The target is a PE domain-containing protein from Pseudonocardiaceae.

Target sequence: MGDQFSVQLDRLDSLAGERLPGMAGAMGEALSHLNRVIDETDGAFIAPPSGEADLFAGARTEFRVTTDYLQQVLQDNVGNLELAAKALREIASRYRQADGQG

Starting minibinder sequence: DDAGDRFEEPIRRLKEELSYVFEKDFDGQRSIIRSFIRSARDRDGDPDNAERLIEAGERIMDAIEKSNKKQKKQLAEI

Modelled complex:
Amino acid sequence: MGDQFSVQLDRLDSLAGERLPGMAGAMGEALSHLNRVIDETDGAFIAPPSGEADLFAGARTEFRVTTDYLQQVLQDNVGNLELAAKALREIASRYRQADGQG
Amino acid sequence: DDAGDRFEEPIRRLKEELSYVFEKDFDGQRSIIRSFIRSARDRDGDPDNAERLIEAGERIMDAIEKSNKKQKKQLAEI
Repeated sequence: MGDQFSVQLDRLDSLAGERLPGMAGAMGEALSHLNRVIDETDGAFIAPPSGEADLFAGARTEFRVTTDYLQQVLQDNVGNLELAAKALREIASRYRQADGQG
Repeated sequence: DDAGDRFEEPIRRLKEELSYVFEKDFDGQRSIIRSFIRSARDRDGDPDNAERLIEAGERIMDAIEKSNKKQKKQLAEI
């Protein structure tokens, strides 16, 4: 049962099923923390009701631009890791199907 | 064995591509966060709200730096 080809397919399965999803999970944790900071900062974005200058309009815009960019990059990286995992799973499946193990 | 070598190059290329993307993205993330913190510090306005925005930026920077370190470690172990 010590087929080196089978061992290499198991390596692809581990990469696709464990290692790449684990990296995506770690990025998801960073995204979760970013979202918490955004939620805790939302009070700074309420414009004053009446008669007051809105001293924070520029800061609100810059914070939103900054956090939108960071969210997008993290979400894209999670998606890229998941696509890579899917591709490796398909590669392993094709080789197992073609080899027949017979 | 040639069967083992069949997968070694695709895995190496994936590792290199992920490393490049993560490094480039981290540099951009760090740059935009630093720019935001500098802008919040330079504003003439309510010092309590400026301090709140600076603290938010610093918490975000810490999270991004921790994530980058973890990703580099995980990628090296592939």

All structures and outcomes here are computed predictions, not experimental measurements.

## Variant 1

In the binder's first helix, Arg6 touches target Phe5 and Tyr95, while Phe7 touches both plus target Gln8, Leu9 and Leu12. Binder Gly28 grazes target Tyr69, and binder Ile33 meets target Leu70. What happens with serine in place of Arg6, isoleucine in place of Phe7, asparagine in place of Gly28 and valine in place of Ile33?

Result: The combination is predicted to be beneficial and becomes the parent sequence. Ser6 hydrogen-bonds to target Tyr95, Ile7 retains target Gln8, Leu12 and Tyr95, Asn28 rests against target Tyr69, and Val33 makes only light contact. The new polar bond may help, but no substitution can be credited individually.

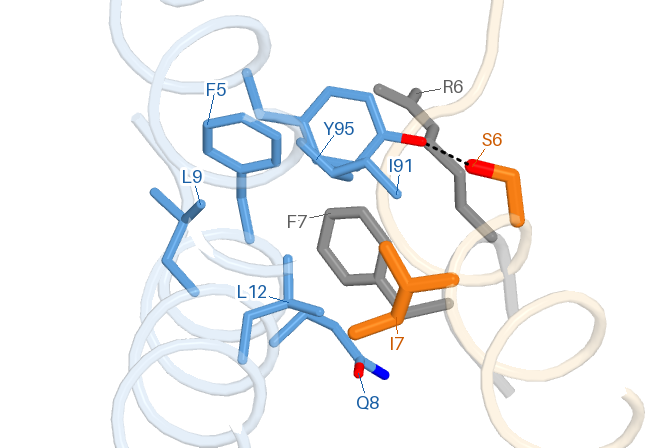
Ser6 and Ile7 (orange) replace Arg6 and Phe7 (gray) near target Phe5, Leu12 and Tyr95 (blue). Throughout, dashed lines are the polar contacts of just the one model drawn; the discussion ignores those that don't recur across predictions.

## Variant 2

The binder's terminal Ile78 touches target Leu15, and its backbone hydrogen-bonds to target Arg11. What does glutamine in place of Ile78 do?

Result: Computed binding goes down sharply. Gln78 only brushes target Arg11 and Arg19, and binder Ile7 and Ile11 lose hydrophobic contacts. A polar amide probably covers this leucine patch poorly.

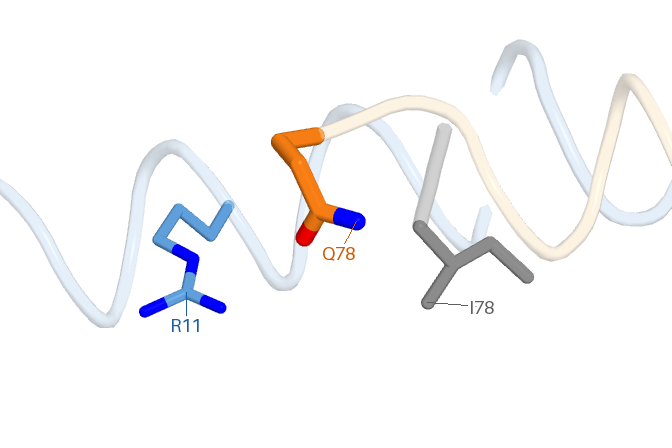
Glutamine replaces Ile78 near target Arg11, with the old binder overlaid on the new pose.

## Variant 3

Binder Gln29 touches target Leu70, and binder Arg59 meets target Val37 and forms a salt bridge with Glu40. Binder Gln71 and Gln74 contact target Met23, with Gln71 also hydrogen-bonding to its backbone and reaching Met27. How does the binder fare with leucine in place of Gln29, histidine in place of Arg59, tyrosine in place of Gln71 and methionine in place of Gln74?

Result: The set is predicted to be strongly deleterious, and no reliable binding arrangement emerges. Losing the salt bridge or crowding the methionines could contribute.

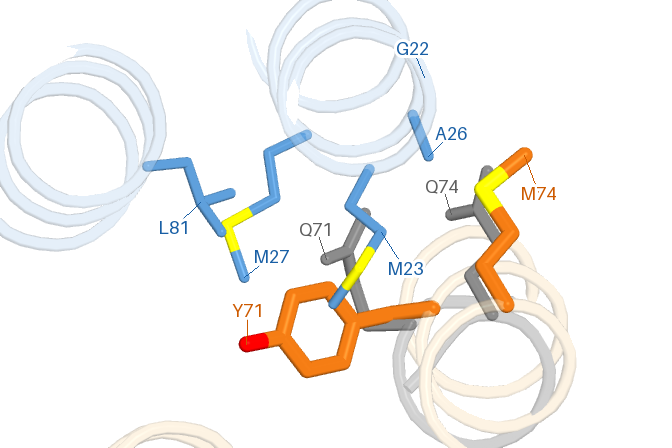
Tyrosine and methionine replace Gln71 and Gln74 near target Met23 and Met27.

## Variant 4

Binder Arg43 and Lys70 form salt bridges with target Glu62 and Glu29, respectively. Binder Ile60 contacts target Leu34, Val37 and Phe63, and binder Ile78 covers target Leu15. What follows from histidine in place of Arg43, tyrosine in place of Ile60, valine in place of Lys70 and alanine in place of Ile78?

Result: The modelled interaction gets much weaker, leaving the binder's position uncertain. Removing positive charges while reshaping hydrophobic contacts offers several possible causes.

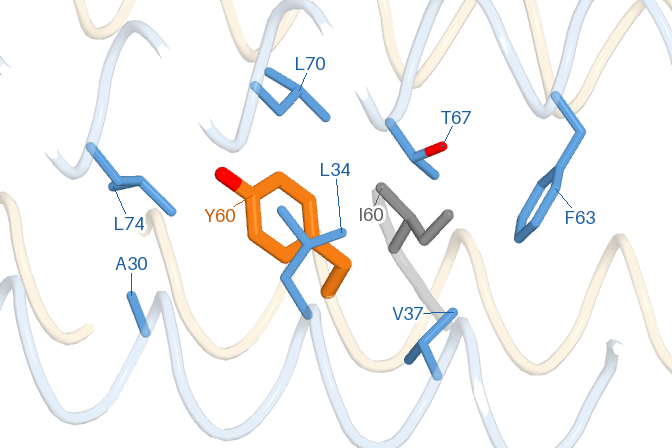
Tyrosine replaces Ile60 near target Leu34, Val37 and Phe63.

## Variant 5

Binder Ile7 lies against target Gln8, Leu12 and Tyr95. Does valine in place of Ile7 matter?

Result: The substitution is predicted to be neutral, and the parent sequence stays. Val7 keeps the same partners, although binder Ala3 loses target Phe5. Isoleucine's extra carbon appears dispensable.

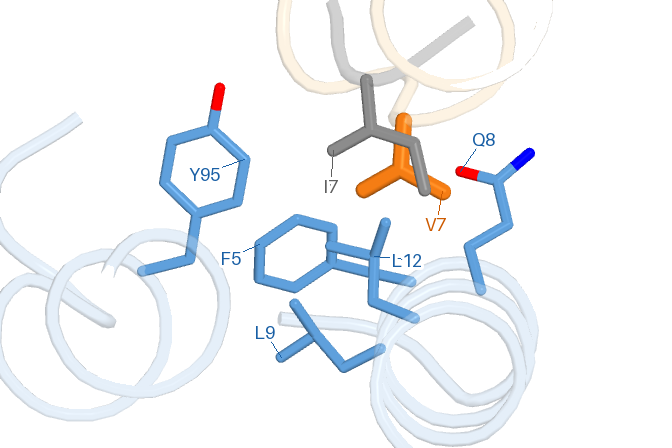
Valine replaces Ile7 near target Gln8, Leu12 and Tyr95.

## Variant 6

Binder Asp25 touches target Val73 and hydrogen-bonds to Asn77, while binder Phe36 meets target Glu62 and Phe63. Binder Asp46 contacts target Phe56, and binder Ser67 skims target Ala30. What comes of threonine in place of Asp25, leucine in place of Phe36, isoleucine in place of Asp46 and leucine in place of Ser67?

Result: Together they are expected to reduce affinity. Leu36 keeps its partners and Leu67 engages target Ala26, Met27 and Ala30, but Thr25 and Ile46 make only faint contact. The hydrogen bond to target Asn77 and binder Arg43's salt bridge disappear, perhaps outweighing the gains.

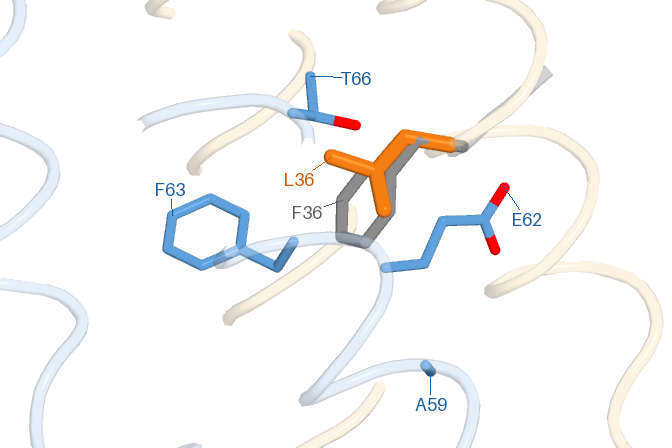
Leucine replaces Phe36 near target Glu62 and Phe63.

## Variant 7

Binder Phe22 sits against target Met27, Asn77 and Leu81. What is the effect of tryptophan in place of Phe22?

Result: Computed binding is essentially unchanged, so Phe22 stays. Trp22 keeps target Met27 and Leu81 and trades Asn77 for Met23, suggesting that either ring covers this patch adequately.

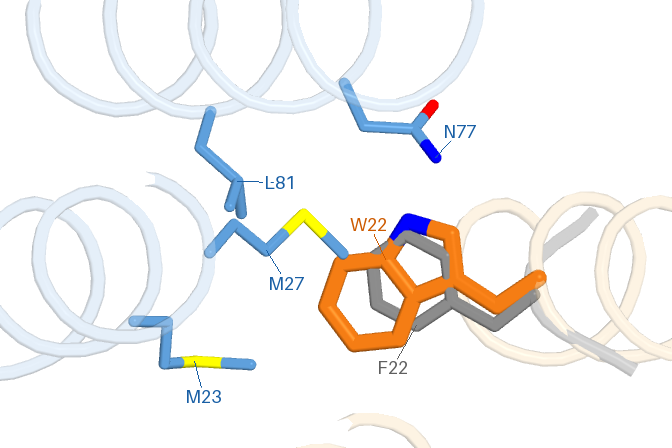
Tryptophan replaces Phe22 near target Met23, Met27, Asn77 and Leu81.

## Variant 8

Binder Phe22 touches target Met27 and Leu81, binder Phe36 and Ile60 share target Phe63, and binder Arg43 pairs with target Glu62. What happens with tyrosine in place of Phe22, glutamine in place of Phe36, lysine in place of Arg43 and leucine in place of Ile60?

Result: These substitutions are predicted to weaken binding greatly, and no dependable complex is found. Polar groups entering hydrophobic sites are one plausible cause.

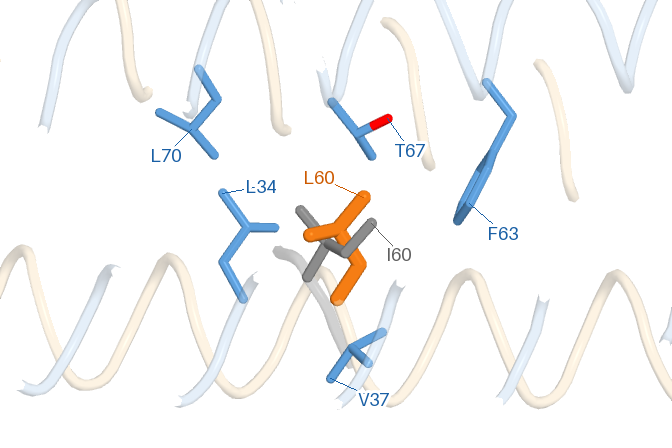
Leucine replaces Ile60 near target Leu34, Val37 and Phe63.

## Variant 9

Binder Ile11 contacts target Arg11, Leu12 and Leu15, and binder Leu75 contacts target Met23. Binder Phe36 meets target Phe63, and binder Arg59 pairs with target Glu40. What about phenylalanine in place of Ile11, histidine in place of Phe36, tyrosine in place of Arg59 and valine in place of Leu75?

Result: A large drop in affinity is expected, with no trustworthy placement of the binder. Tyrosine cannot supply arginine's charge, though any of the substitutions might be responsible.

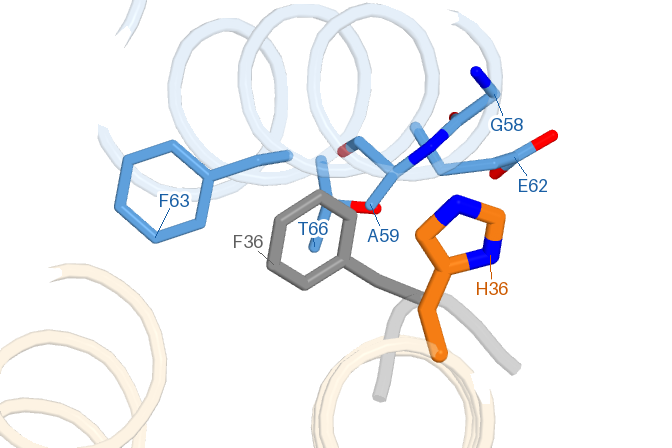
Histidine replaces Phe36 near target Glu62 and Phe63.

## Variant 10

Binder Asp5 has no stable target partner, while binder Asp25, Arg59 and Ile78 engage target Asn77, Glu40 and Leu15, respectively. What follows from proline in place of Asp5, serine in place of Asp25, isoleucine in place of Arg59 and lysine in place of Ile78?

Result: Computed binding falls steeply, and the docking is unresolved. Proline may disturb the first helix, and lysine may be repelled by nearby target arginines.

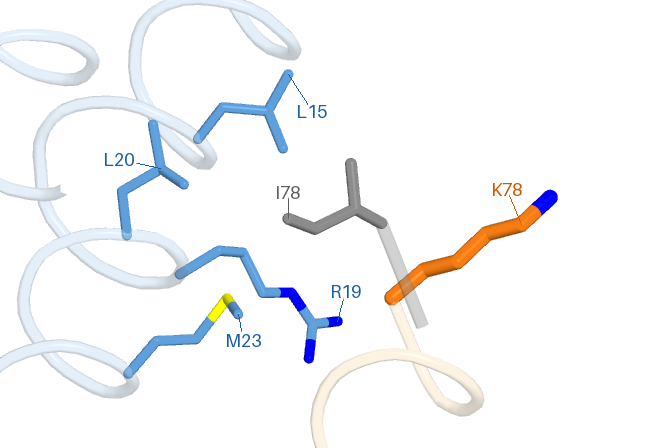
Lysine replaces Ile78 near target Leu15 and Arg19, with the variant overlaid on the earlier pose.

## Variant 11

Gly45, in the loop between the binder's helices, has no lasting target contact. What does leucine in place of Gly45 do?

Result: The substitution is predicted to strengthen binding, and this variant becomes the parent sequence. Leu45 nestles against target Leu55 and Phe56, probably burying hydrophobic surface that glycine cannot reach.

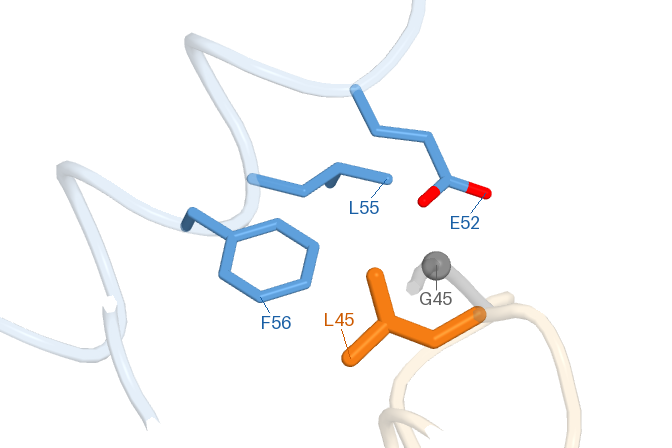
Leucine replaces Gly45 near target Leu55 and Phe56.

## Variant 12

Near the binder's C-terminus, Glu77 grazes target Arg19. Does alanine in place of Glu77 make a difference?

Result: The modelled interaction gets weaker. Ala77 also grazes that arginine, so contacts do not explain the decline. Longer-range charge attraction may be lost.

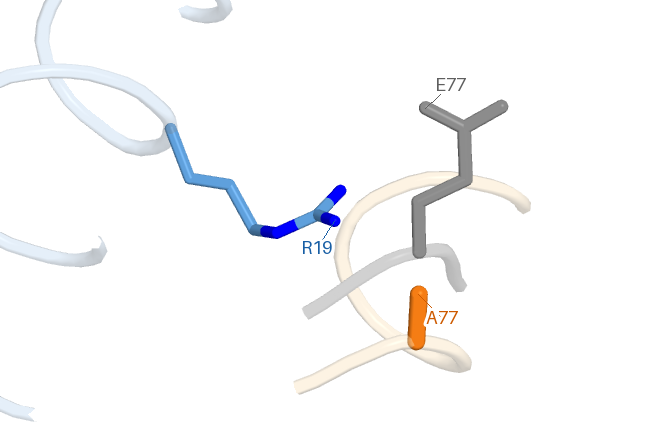
Alanine replaces Glu77 near target Arg19.

## Variant 13

Binder Phe36 contacts target Phe45, Glu62 and Phe63, and binder Ile60 contacts target Leu34, Val37, Phe63 and Thr67. Binder Ala63 skims target His33 and Leu34, and binder Glu77 skims target Arg19. What happens with leucine in place of Phe36, valine in place of Ile60, glycine in place of Ala63 and tyrosine in place of Glu77?

Result: The combination is predicted to be severely deleterious and yields no convincing bound structure. Smaller side chains may leave gaps, and glycine may loosen the second helix.

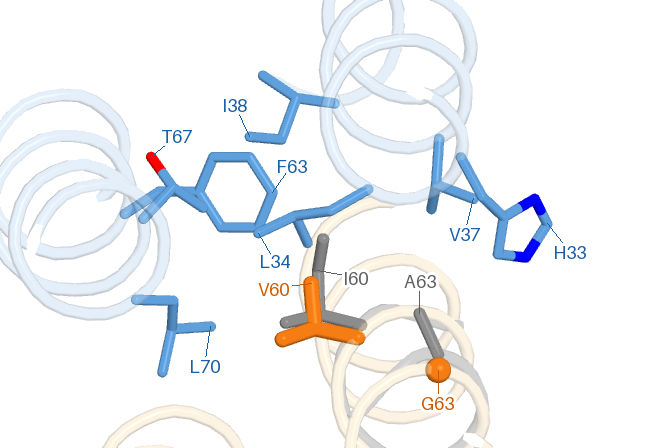
Valine and glycine replace Ile60 and Ala63 near target His33, Leu34 and Val37, with the variant overlaid on the earlier pose.

## Variant 14

Binder Glu8 and Arg43 form salt bridges with target Arg11 and Glu62, respectively. Binder Phe22 touches target Met23, Met27, Asn77 and Leu81, and binder Ala56 touches target Thr41, Phe45 and Phe63. What comes of aspartate in place of Glu8, leucine in place of Phe22, asparagine in place of Arg43 and valine in place of Ala56?

Result: They are expected to reduce affinity substantially. Asp8 keeps its salt bridge, but Asn43 forms none. Leu22 retains only target Met27, and Val56 only target Phe63. These scattered losses probably add up.

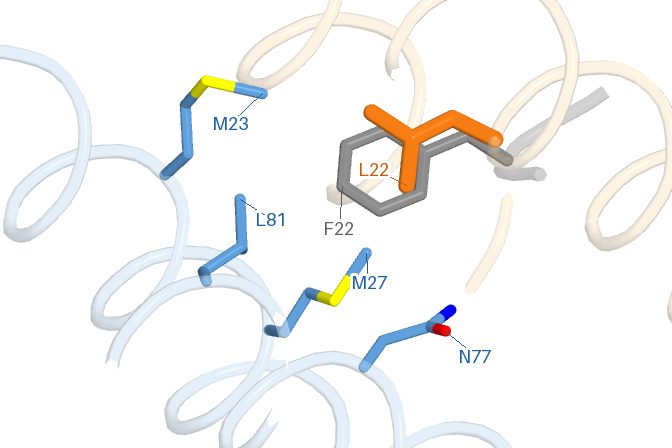
Leucine replaces Phe22 near target Met23, Met27 and Leu81.

## Variant 15

In the binder's second helix, Gln71 rests against target Met27. What is the effect of asparagine in place of Gln71?

Result: Computed binding goes down. Asn71 touches target Met23 as well as Met27, while binder Ala56 loses target Thr41. The local contacts offer no clear explanation.

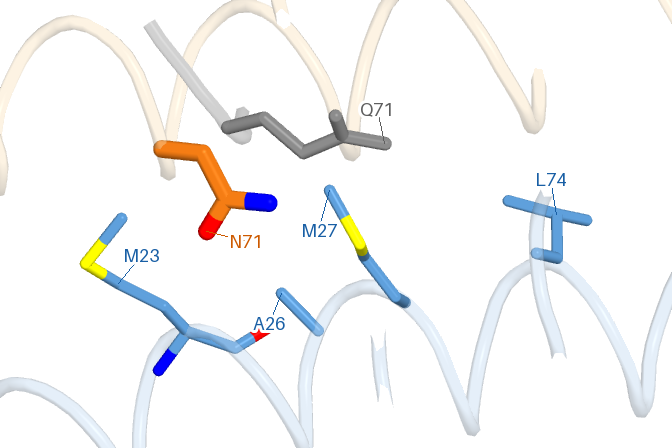
Asparagine replaces Gln71 near target Met23 and Met27.

## Variant 16

Binder Arg52 hydrogen-bonds to the backbone of target Ala44. How does phenylalanine in place of Arg52 fare?

Result: It is predicted to weaken binding. Phe52 meets target Thr41, Ala44 and Pro49 but cannot donate that hydrogen bond, and binder Asn28 and Ala56 lose contacts. Polar bonding seems more useful here than a ring.

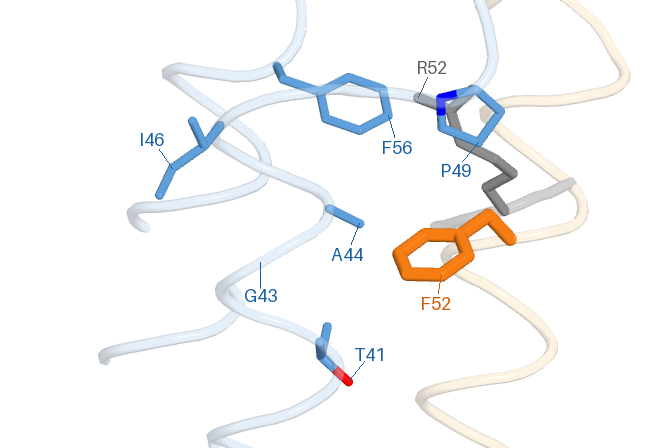
Phenylalanine replaces Arg52 near target Thr41, Ala44 and Pro49.

## The final design

Variant 11 is the best overall, carrying Ser6, Ile7, Asn28, Val33 and Leu45. Its interface is confidently modelled, and it is predicted to bind far more strongly than the starting design.

Final sequence: DDAGDSIEEPIRRLKEELSYVFEKDFDNQRSIVRSFIRSARDRDLDPDNAERLIEAGERIMDAIEKSNKKQKKQLAEI

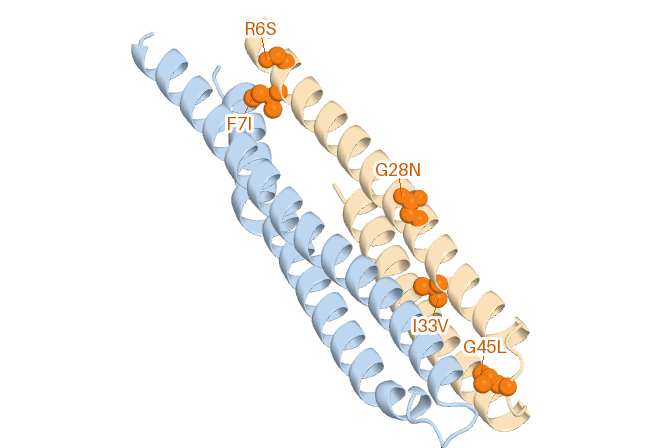
The final complex shows the target in pale blue, the binder in pale orange and the substituted side chains as orange spheres.

## What the target wants

The predictions favor hydrophobic coverage from both binder helices and their connecting loop. Single substitutions support leucine at binder position 45 against target Leu55 and Phe56, and isoleucine at position 78 against target Leu15. Position 7 accepts isoleucine or valine, and position 22 phenylalanine or tryptophan. Binder Phe36 and Ile60 flank target Phe63, though neither is tested alone.

Among polar binder residues, the predictions favor keeping Arg52, Gln71 and Glu77. Binder Glu8, Arg43 and Arg59 supply salt bridges to target Arg11, Glu62 and Glu40, while binder Ser6 and Asp25 hydrogen-bond to target Tyr95 and Asn77. Their individual importance remains uncertain.

The predictions argue against glutamine at binder position 78, alanine at 77, asparagine at 71 and phenylalanine at 52. They also discourage changing several established contacts together in ways that sacrifice salt bridges or hydrophobic fit.